Scientist: How does an antibody cover a patch of greasy helical side chains while accommodating the charged residues that run through and around it? That is the problem posed by this site on an ARM repeat superfamily protein from Pentapetalae.

The target, possibly one domain of the protein, is: MLDQRRMKIVEIGGAQELLNMLGSARDERTQKEALKALSALSKSDEAVKALHNGGAISVIKSTPDTFEDAEIGAYKSNLLKRFQDLRYDISS

The starting antibody Fv is: VH: QVQLVQSGAEVKKPGSSVKVSCKASGYTFNDGRFSWVRQAPGQGLEWIGGILTFFDVANYNAKFQGRVTITVDKSTTTAYMELSSLRSEDTAVYFCARRGVKGLYFGLAVWGQGTTVTVSS VL: DIQMTQSPSSLSASVGDRVTITCKASQSIKVYLAWYQQKPGKAPKFLIYAASNLASGVPDRFSGSGSGTDFTLTISSLQPEDFATYFCQQVLTTVSTFGQGTKLEIK

Computed backbone of the complex, before any changes:
């Protein structure tokens, strides 16, 4: 089951590593791929909770938008909406 | 026993590409991070990039960003590194390595045997 | 990127000697440093993780210490099989970096 795999990956630190990759990325390819993977992971409410505890909101917000790749902005917006829909405070 | 077995040696001309494979056996492929590391003759170790296998997310040393692509094939438990626009300076032994399972900041616990890539005209 | 500088670049020592190899990071990496041993024609062998913890099967004559920016690898009584090149690696950031290596030769 996909949610079971998502939670196993969270248990072994995969969510935090993905956040670390996003936060340290200096290239759009890595940023976009990390955001895509975060989006897939965020389909589980339990994974969103784990991401929040790992500081995901701050990392997502600090990822630069670019004119050349509107997908980054869309992934950021959709992820933040996912946190907001689950009543996490995304303001800062 | 966890093993990483790499593809055989390659001799390439400048301007071409090489794709090195790294087949993993003896453990679950999906919950790891693979790194590619090269070593030019008589030189030290140089980190090229790595990939989170479950997420299929790679990152790279900026030196190689425009010329390297790291991928995985989960069905064959194989990682790949492709380096394009080869130059004589790319002559090296290319290693794949896997991080140990104990944590995010664990070192590269398992190494492949290395693949020699020679770039000459 | 975080730069890793090893010293010395090479040294000669005799069996039974105590040797110390140092590794310096350009900024704090906390304790997130690994050490490797490499013999000619072979892949590196994992020795130490988290600056001071021995990997499985590594003899206890090897030890590591340090935190922040300054790290050491010590071999308390050098054995014939210890003549090799030693590398440190910072594993804090996802763009990882190695030191340039220290070649330990028989005197």
């Amino acid at each position: 089951m996909l949610d079971q795999r998502r939670m196993k990956i969270v248990e072994i630190g995969g969510a935090q590593e993905l956040l670390n990759m996003l936060g340290s990325a200096r290239d759009e390819r890595t940023q976009k791929e990390a955001l895509k993977a975060l989006s897939a992971l965020s389909k589980s409410d339990e994974a969103v909770k784990a991401l929040h505890n790992g500081g995901a909101i701050s990392v997502i917000k600090s990822t630069p938008d670019t004119f050349e790749d509107a997908e980054i902005g869309a992934y950021k917006s959709n992820l933040l909406k996912r946190f907001q829909d689950l009543r996490y405070d995304i303001s800062s | 026993q966890v093993q990483l077995v790499q593809s055989g040696a390659e001799v390439k001309k400048p301007g071409s590409s090489v794709k090195v494979s790294c087949k993993a056996s003896g453990y679950t492929f999906n919950d790891g991070r693979f790194s590619w590391v090269r070593q030019a003759p008589g030189q030290g170790l140089e980190w090229i990039g790595g990939i989170l296998t479950f997420f299929d997310v790679a990152n790279y040393n900026a030196k190689f960003q425009g010329r390297v692509t790291i991928t995985v094939d989960k069905s064959t438990t194989t990682a790949y590194m492709e380096l394009s626009s080869l130059r004589s300076e790319d002559t090296a032994v290319y290693f794949c390595a896997r991080r140990g399972v104990k944590g995010l900041y664990f070192g590269l616990a398992v190494w492949g045997q290395g693949t020699t890539v020679t770039v000459s005209s | 990127d975080i730069q890793m500088t090893q010293s010395p670049s090479s040294l000669s020592a005799s069996v039974g000697d105590r040797v110390t190899i140092t590794c310096k990071a350009s900024q704090s990496i906390k304790v997130y440093l690994a050490w490797y041993q490499q013999k000619p024609g072979k892949a590196p062998k994992f020795l130490i993780y988290a600056a001071s913890n021995l990997a499985s099967g590594v003899p206890d004559r090897f030890s590591g210490s340090g935190s922040g920016t300054d790290f050491t690898l010590t071999i308390s009584s050098l054995q014939p099989e210890d003549f090799a090149t030693y590398f440190c690696q910072q594993v804090l950031t996802t763009v990882s970096t190695f030191g340039q290596g220290t070649k330990l030769e028989i005197k």

Colleague: Every structure and binding change here comes from prediction, with nothing measured at the bench. HC and LC mark the antibody's heavy and light chains, numbered sequentially rather than by an antibody scheme. Residues without either label belong to the target. Each candidate is built on, and compared with, the best design so far, the baseline.

Scientist: What does HC F55S, in CDR-H2, do?

Colleague: It is computed to be strongly unfavorable. The phenylalanine lies against a hydrophobic cluster of I9, L18, A37 and L41 on the target's helices. With serine, the antibody has no reliable placement, so its new contacts are unknown. A small hydroxyl side chain probably cannot cover that cluster.

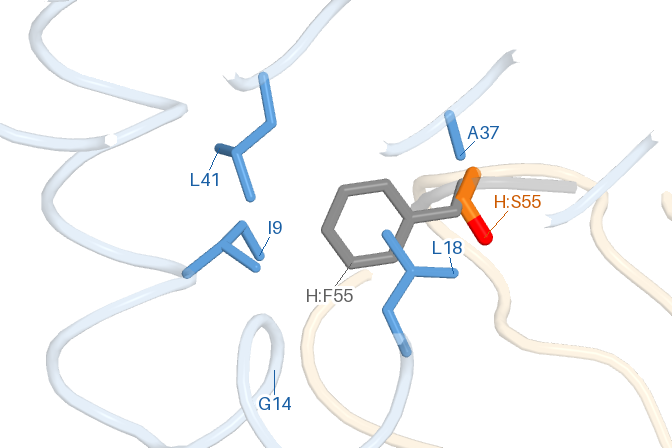
HC F55S is overlaid on the baseline pose, with the old side chain gray, the new one orange, and target I9, L18, A37 and L41 blue. The close-ups each come from a single predicted structure, whose polar contacts are dashed; the text goes by what most predictions agree on, which may be fewer bonds.

Scientist: And HC F55H and HC A58I in CDR-H2, with HC L104N in CDR-H3?

Colleague: That candidate is a much poorer predicted binder. In the baseline, HC F55 covers the cluster, HC A58 grazes T30, and HC L104 rests against Q16 and E17. Histidine's more polar ring may suit the cluster badly, but the new arrangement is uncertain and the three effects cannot be separated.

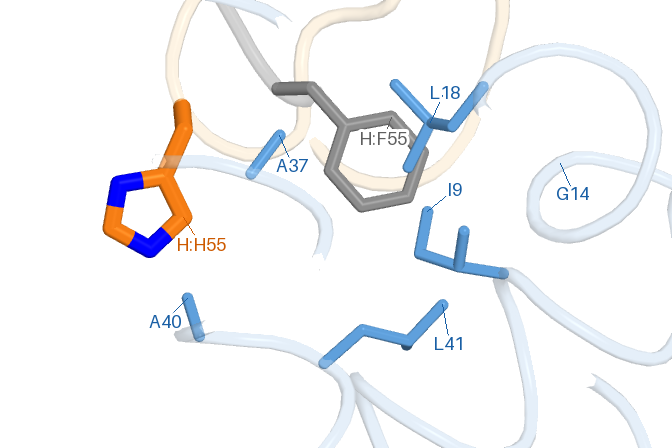
HC F55H is shown with target I9, L18, A37 and L41.

Scientist: What about HC A58M alone?

Colleague: It is expected to reduce affinity. Alanine only brushes T30, and the methionine candidate yields no dependable binding geometry. A longer side chain might be hard to accommodate, though the contacts do not establish that.

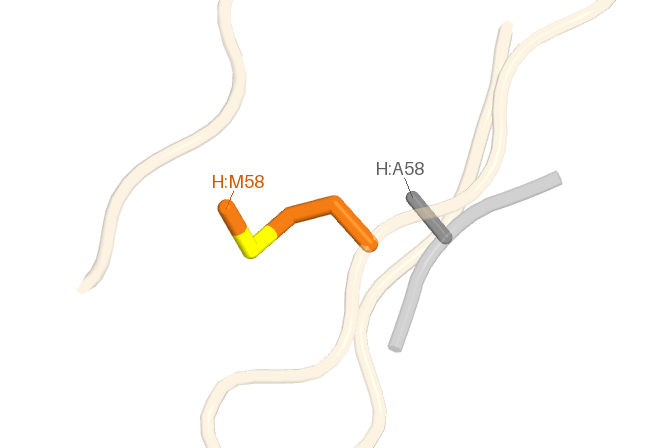
HC A58M is shown with no target residue near enough to draw.

Scientist: How about HC R33L in CDR-H1, HC V57H in CDR-H2 and HC L104T?

Colleague: Together they are expected to reduce affinity sharply. HC R33 forms a salt bridge with E17, which leucine cannot do. HC V57 sits against M21, E33 and A34, where histidine would add bulk and polarity, and threonine has less reach than HC L104 toward Q16 and E17. Any of these could matter, as the new interface is unresolved.

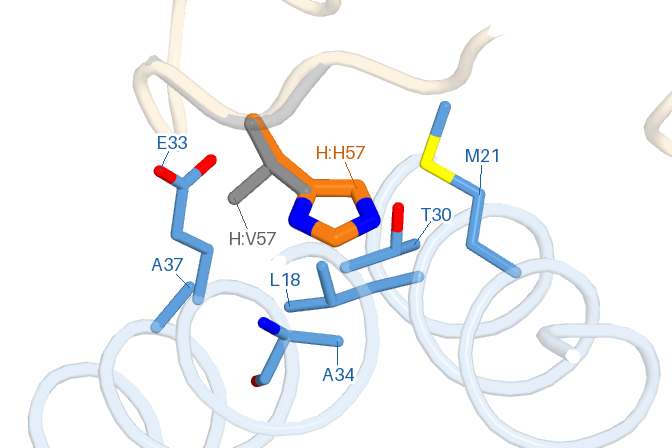
HC V57H is overlaid on the baseline pose near target M21, E33 and A34.

Scientist: What happens with HC F54Y and HC F55D in CDR-H2, plus HC R99L in CDR-H3?

Colleague: The combination is computed to be highly unfavorable. HC F54 normally contacts R5 and I9, while HC R99 also pairs with E17. No trustworthy complex emerges. Losing that charge pairing and bringing a carboxylate to the hydrophobic cluster are both plausible costs, and tyrosine's own effect is unknown.

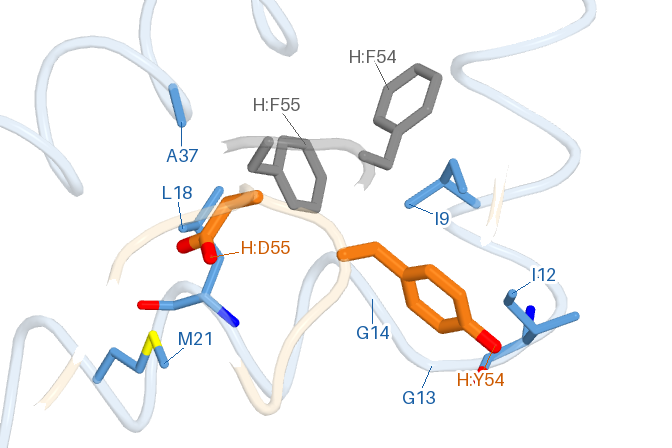
HC F55D and HC F54Y are overlaid on the baseline pose beside target I9, I12, L18 and A37.

Scientist: And HC D31S, in CDR-H1?

Colleague: This is a far poorer predicted binder. The aspartate only skims K8, I9 and I12, yet with serine the antibody cannot be placed with confidence. Such light contacts do not explain so large a change.

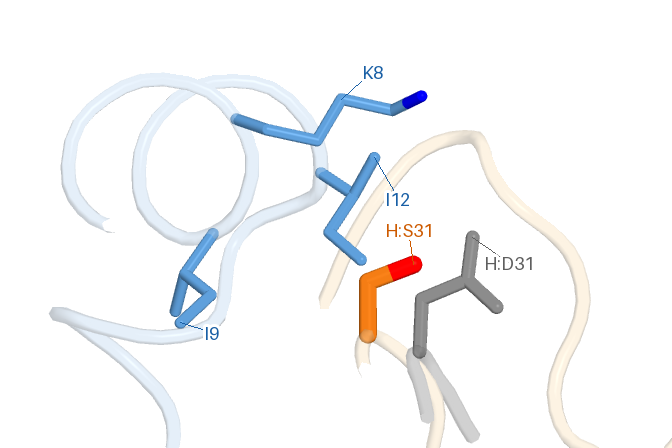
HC D31S is shown beside target K8, I9 and I12.

Scientist: What of HC R33N with HC L52R and HC F54E in CDR-H2?

Colleague: Expected affinity is greatly reduced, and the binding mode is unclear. HC L52 ordinarily nestles against E17, L18 and M21. This candidate puts charges there and at HC F54's contact with R5 and I9, while removing a salt bridge to E17. Although opposite charges lie nearby, pairing with them may not repay the lost nonpolar packing.

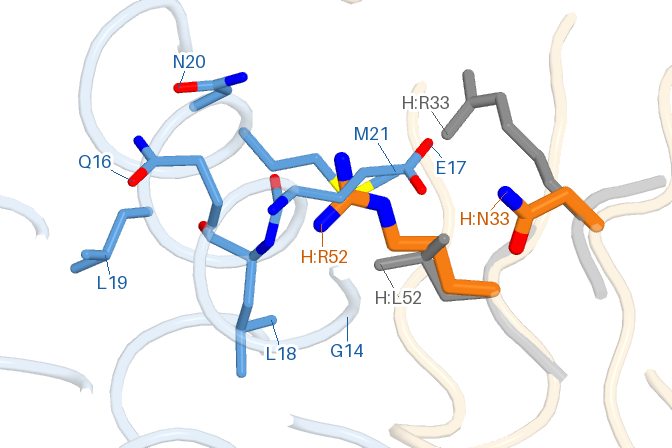
HC L52R and HC R33N are overlaid on the baseline pose near target E17, L18 and M21.

Scientist: Suppose HC N30W, in CDR-H1, comes with HC L52K and HC F54M?

Colleague: That set is computed to be very unfavorable. HC N30 has no consistent target contact to lose, whereas lysine brings a charge toward L18 and M21, and methionine removes the ring beside R5 and I9. Disrupted packing is a reasonable guess, with no firm structure to confirm it.

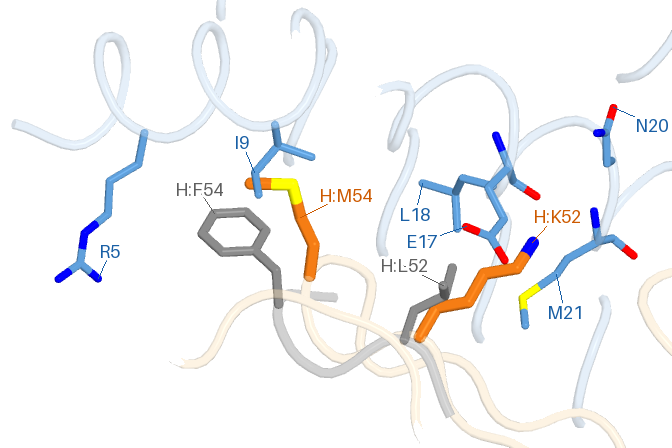
HC L52K and HC F54M are overlaid on the baseline pose with target R5, I9, E17, L18 and M21.

Scientist: What does LC T94S, in CDR-L3, do?

Colleague: It is expected to enhance affinity, and this candidate replaces the starting design as the baseline. Threonine touches N20 and M21 and hydrogen bonds to S24. Serine gives up the N20 contact but keeps the others, and framework residue HC T69 gains a hydrogen bond to R29. Removing a methyl group may let the antibody settle a little differently.

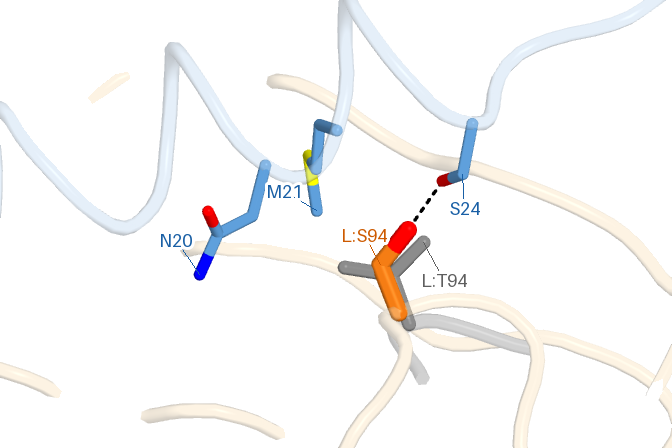
LC T94S is shown with target N20, M21 and S24.

Scientist: How do HC F55Y, HC V57Y and HC L104I fare?

Colleague: They make a much poorer predicted binder, with no settled orientation. In this baseline, HC F55 meets I9, G14, L18 and A37, where an added hydroxyl could be costly to bury. Tyrosine may also crowd HC V57's place against M21, E33 and A34, while isoleucine changes the shape facing Q16 and E17.

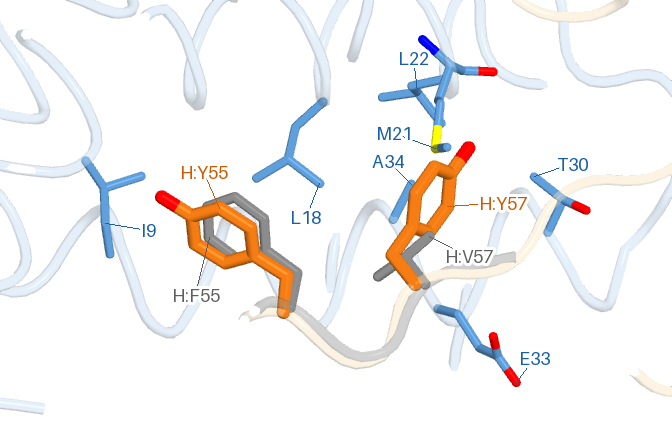
HC F55Y and HC V57Y are overlaid on the baseline pose near target I9, L18, M21, E33 and A34.

Scientist: And HC L104N by itself?

Colleague: It is computed to be unfavorable. Leucine's packing against Q16 and E17 gives way to a glancing contact with G13, and the antibody shifts. LC L92 gains a backbone hydrogen bond to N20, but HC V57 leaves A34, HC Y60 leaves R29, and HC A58 loses the backbone hydrogen bond to T30 present in this baseline. Leucine thus seems to help position the wider interface.

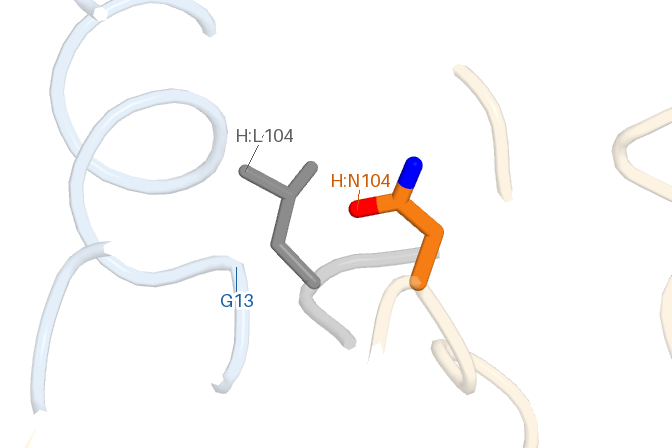
HC L104N is shown near target G13, with the baseline antibody overlaid on the new pose.

Scientist: What about HC F55L, HC V57Y and HC A58E, all in CDR-H2?

Colleague: A large reduction in affinity is expected. Leucine offers the cluster less surface than phenylalanine, tyrosine needs more room than valine beside M21, and glutamate adds bulk and charge near T30. The resulting geometry is too uncertain to tell which matters most.

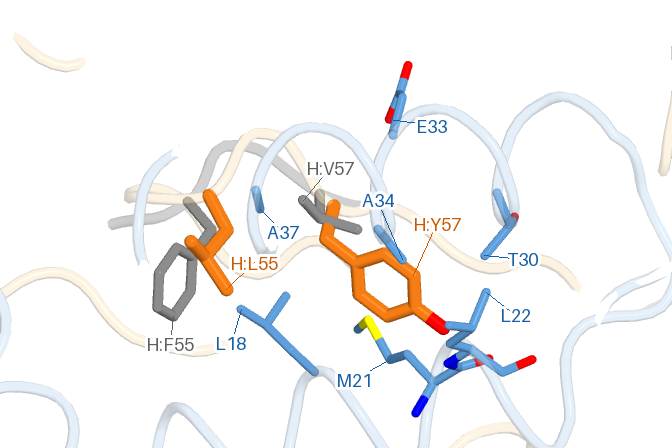
HC V57Y and HC F55L are overlaid on the baseline pose beside target L18, M21, E33, A34 and A37.

Scientist: And HC F55D alone?

Colleague: It is computed to be strongly unfavorable. The ring's contacts with I9, G14, L18 and A37 have no credible modelled replacement. Aspartate, like serine, is probably too small and too polar for this surface.

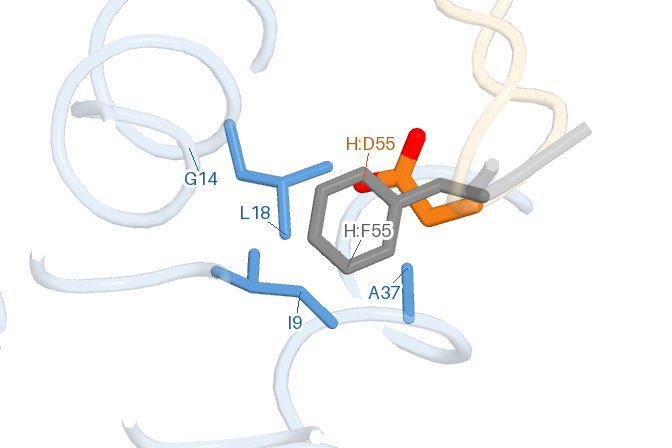
HC F55D is overlaid on the baseline pose with target I9, G14, L18 and A37.

Scientist: What comes of HC D31V and HC F54M with HC N59L, in CDR-H2?

Colleague: The result is a far poorer predicted binder whose contacts cannot be assigned. Beforehand, HC D31 grazes I12, HC F54 lies against R5 and I9, and HC N59 meets M21. All three replacements are nonpolar, which suggests that hydrophobicity without the appropriate shape is insufficient.

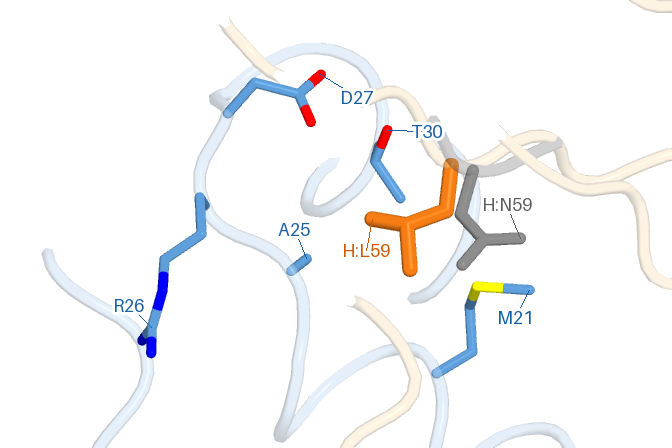
HC N59L is shown with target M21, D27 and T30.

Scientist: How about HC D31Y, with HC D56G in CDR-H2 and LC V31P in CDR-L1?

Colleague: This is a better predicted binder, and all three substitutions enter the baseline. Where aspartate just reaches I12, HC Y31 lies against K8, I9 and I12. HC G56 drops the aspartate's faint contact with E33, and LC position 31 has no stable contact before or after. A broad ring covering isoleucines and lysine's hydrocarbon stem is an appealing explanation, but glycine and proline can alter loop conformation, so none earns sole credit.

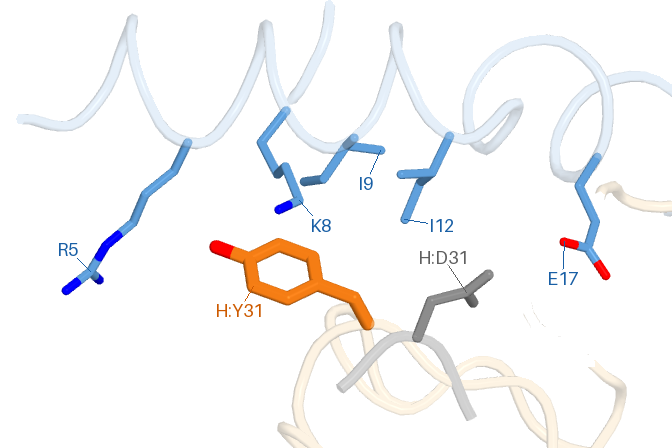
HC D31Y is shown with target K8, I9 and I12.

Scientist: And HC Y31T, HC F55L and HC R99K?

Colleague: They are expected to reduce affinity greatly, leaving the antibody's position in doubt. Smaller side chains replace the rings facing K8, I9 and I12 and the hydrophobic cluster. Lysine retains the positive charge but may not reproduce arginine's geometry with E17. Their separate costs are unknown.

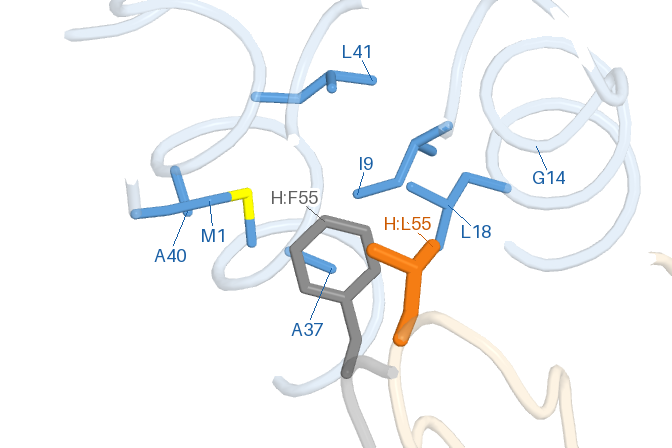
HC F55L is shown with target I9, L18, A37 and L41.

Scientist: Which candidate ranks highest overall?

Colleague: The one carrying LC T94S, HC D31Y, HC D56G and LC V31P. It is a far better predicted binder than the start, with moderate confidence in its modelled interface.

Its sequence is: VH: QVQLVQSGAEVKKPGSSVKVSCKASGYTFNYGRFSWVRQAPGQGLEWIGGILTFFGVANYNAKFQGRVTITVDKSTTTAYMELSSLRSEDTAVYFCARRGVKGLYFGLAVWGQGTTVTVSS VL: DIQMTQSPSSLSASVGDRVTITCKASQSIKPYLAWYQQKPGKAPKFLIYAASNLASGVPDRFSGSGSGTDFTLTISSLQPEDFATYFCQQVLTSVSTFGQGTKLEIK

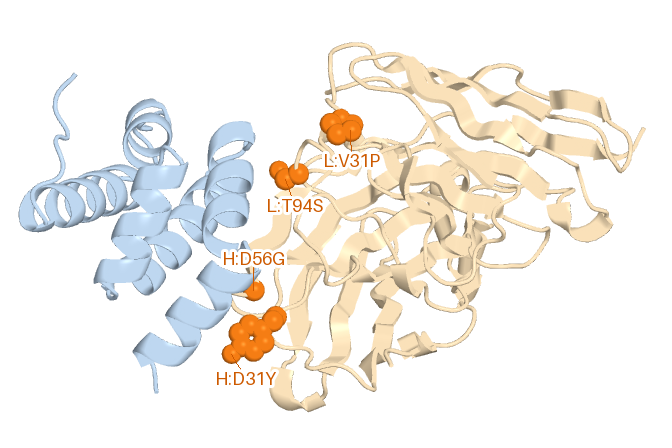
The whole complex shows the target in pale blue and the antibody in pale orange, with side chains that differ from the start as orange spheres.

Scientist: So what does this target want from a binder?

Colleague: The predictions favor phenylalanine at HC 55 over I9, L18, A37 and L41, and leucine at HC 104 against Q16 and E17. At LC 94, they prefer serine, which keeps the hydrogen bond to S24 with less bulk than threonine. Single substitutions support each of these choices.

The rest is inferred from contacts and combined substitutions. The favored design has aromatic HC Y31 and HC F54 around I9, aliphatic HC L52 and HC V57 around M21, and arginines at HC 33 and HC 99 pairing with E17. Framework residues add hydrogen bonds to R29 and a salt bridge from LC D1 to R26.

The predictions argue against small polar residues at HC 55, serine at HC 31, methionine at HC 58 and asparagine at HC 104. More tentatively, they disfavor charges at HC 52 or HC 54, large rings at HC 57, and replacing either arginine that meets E17.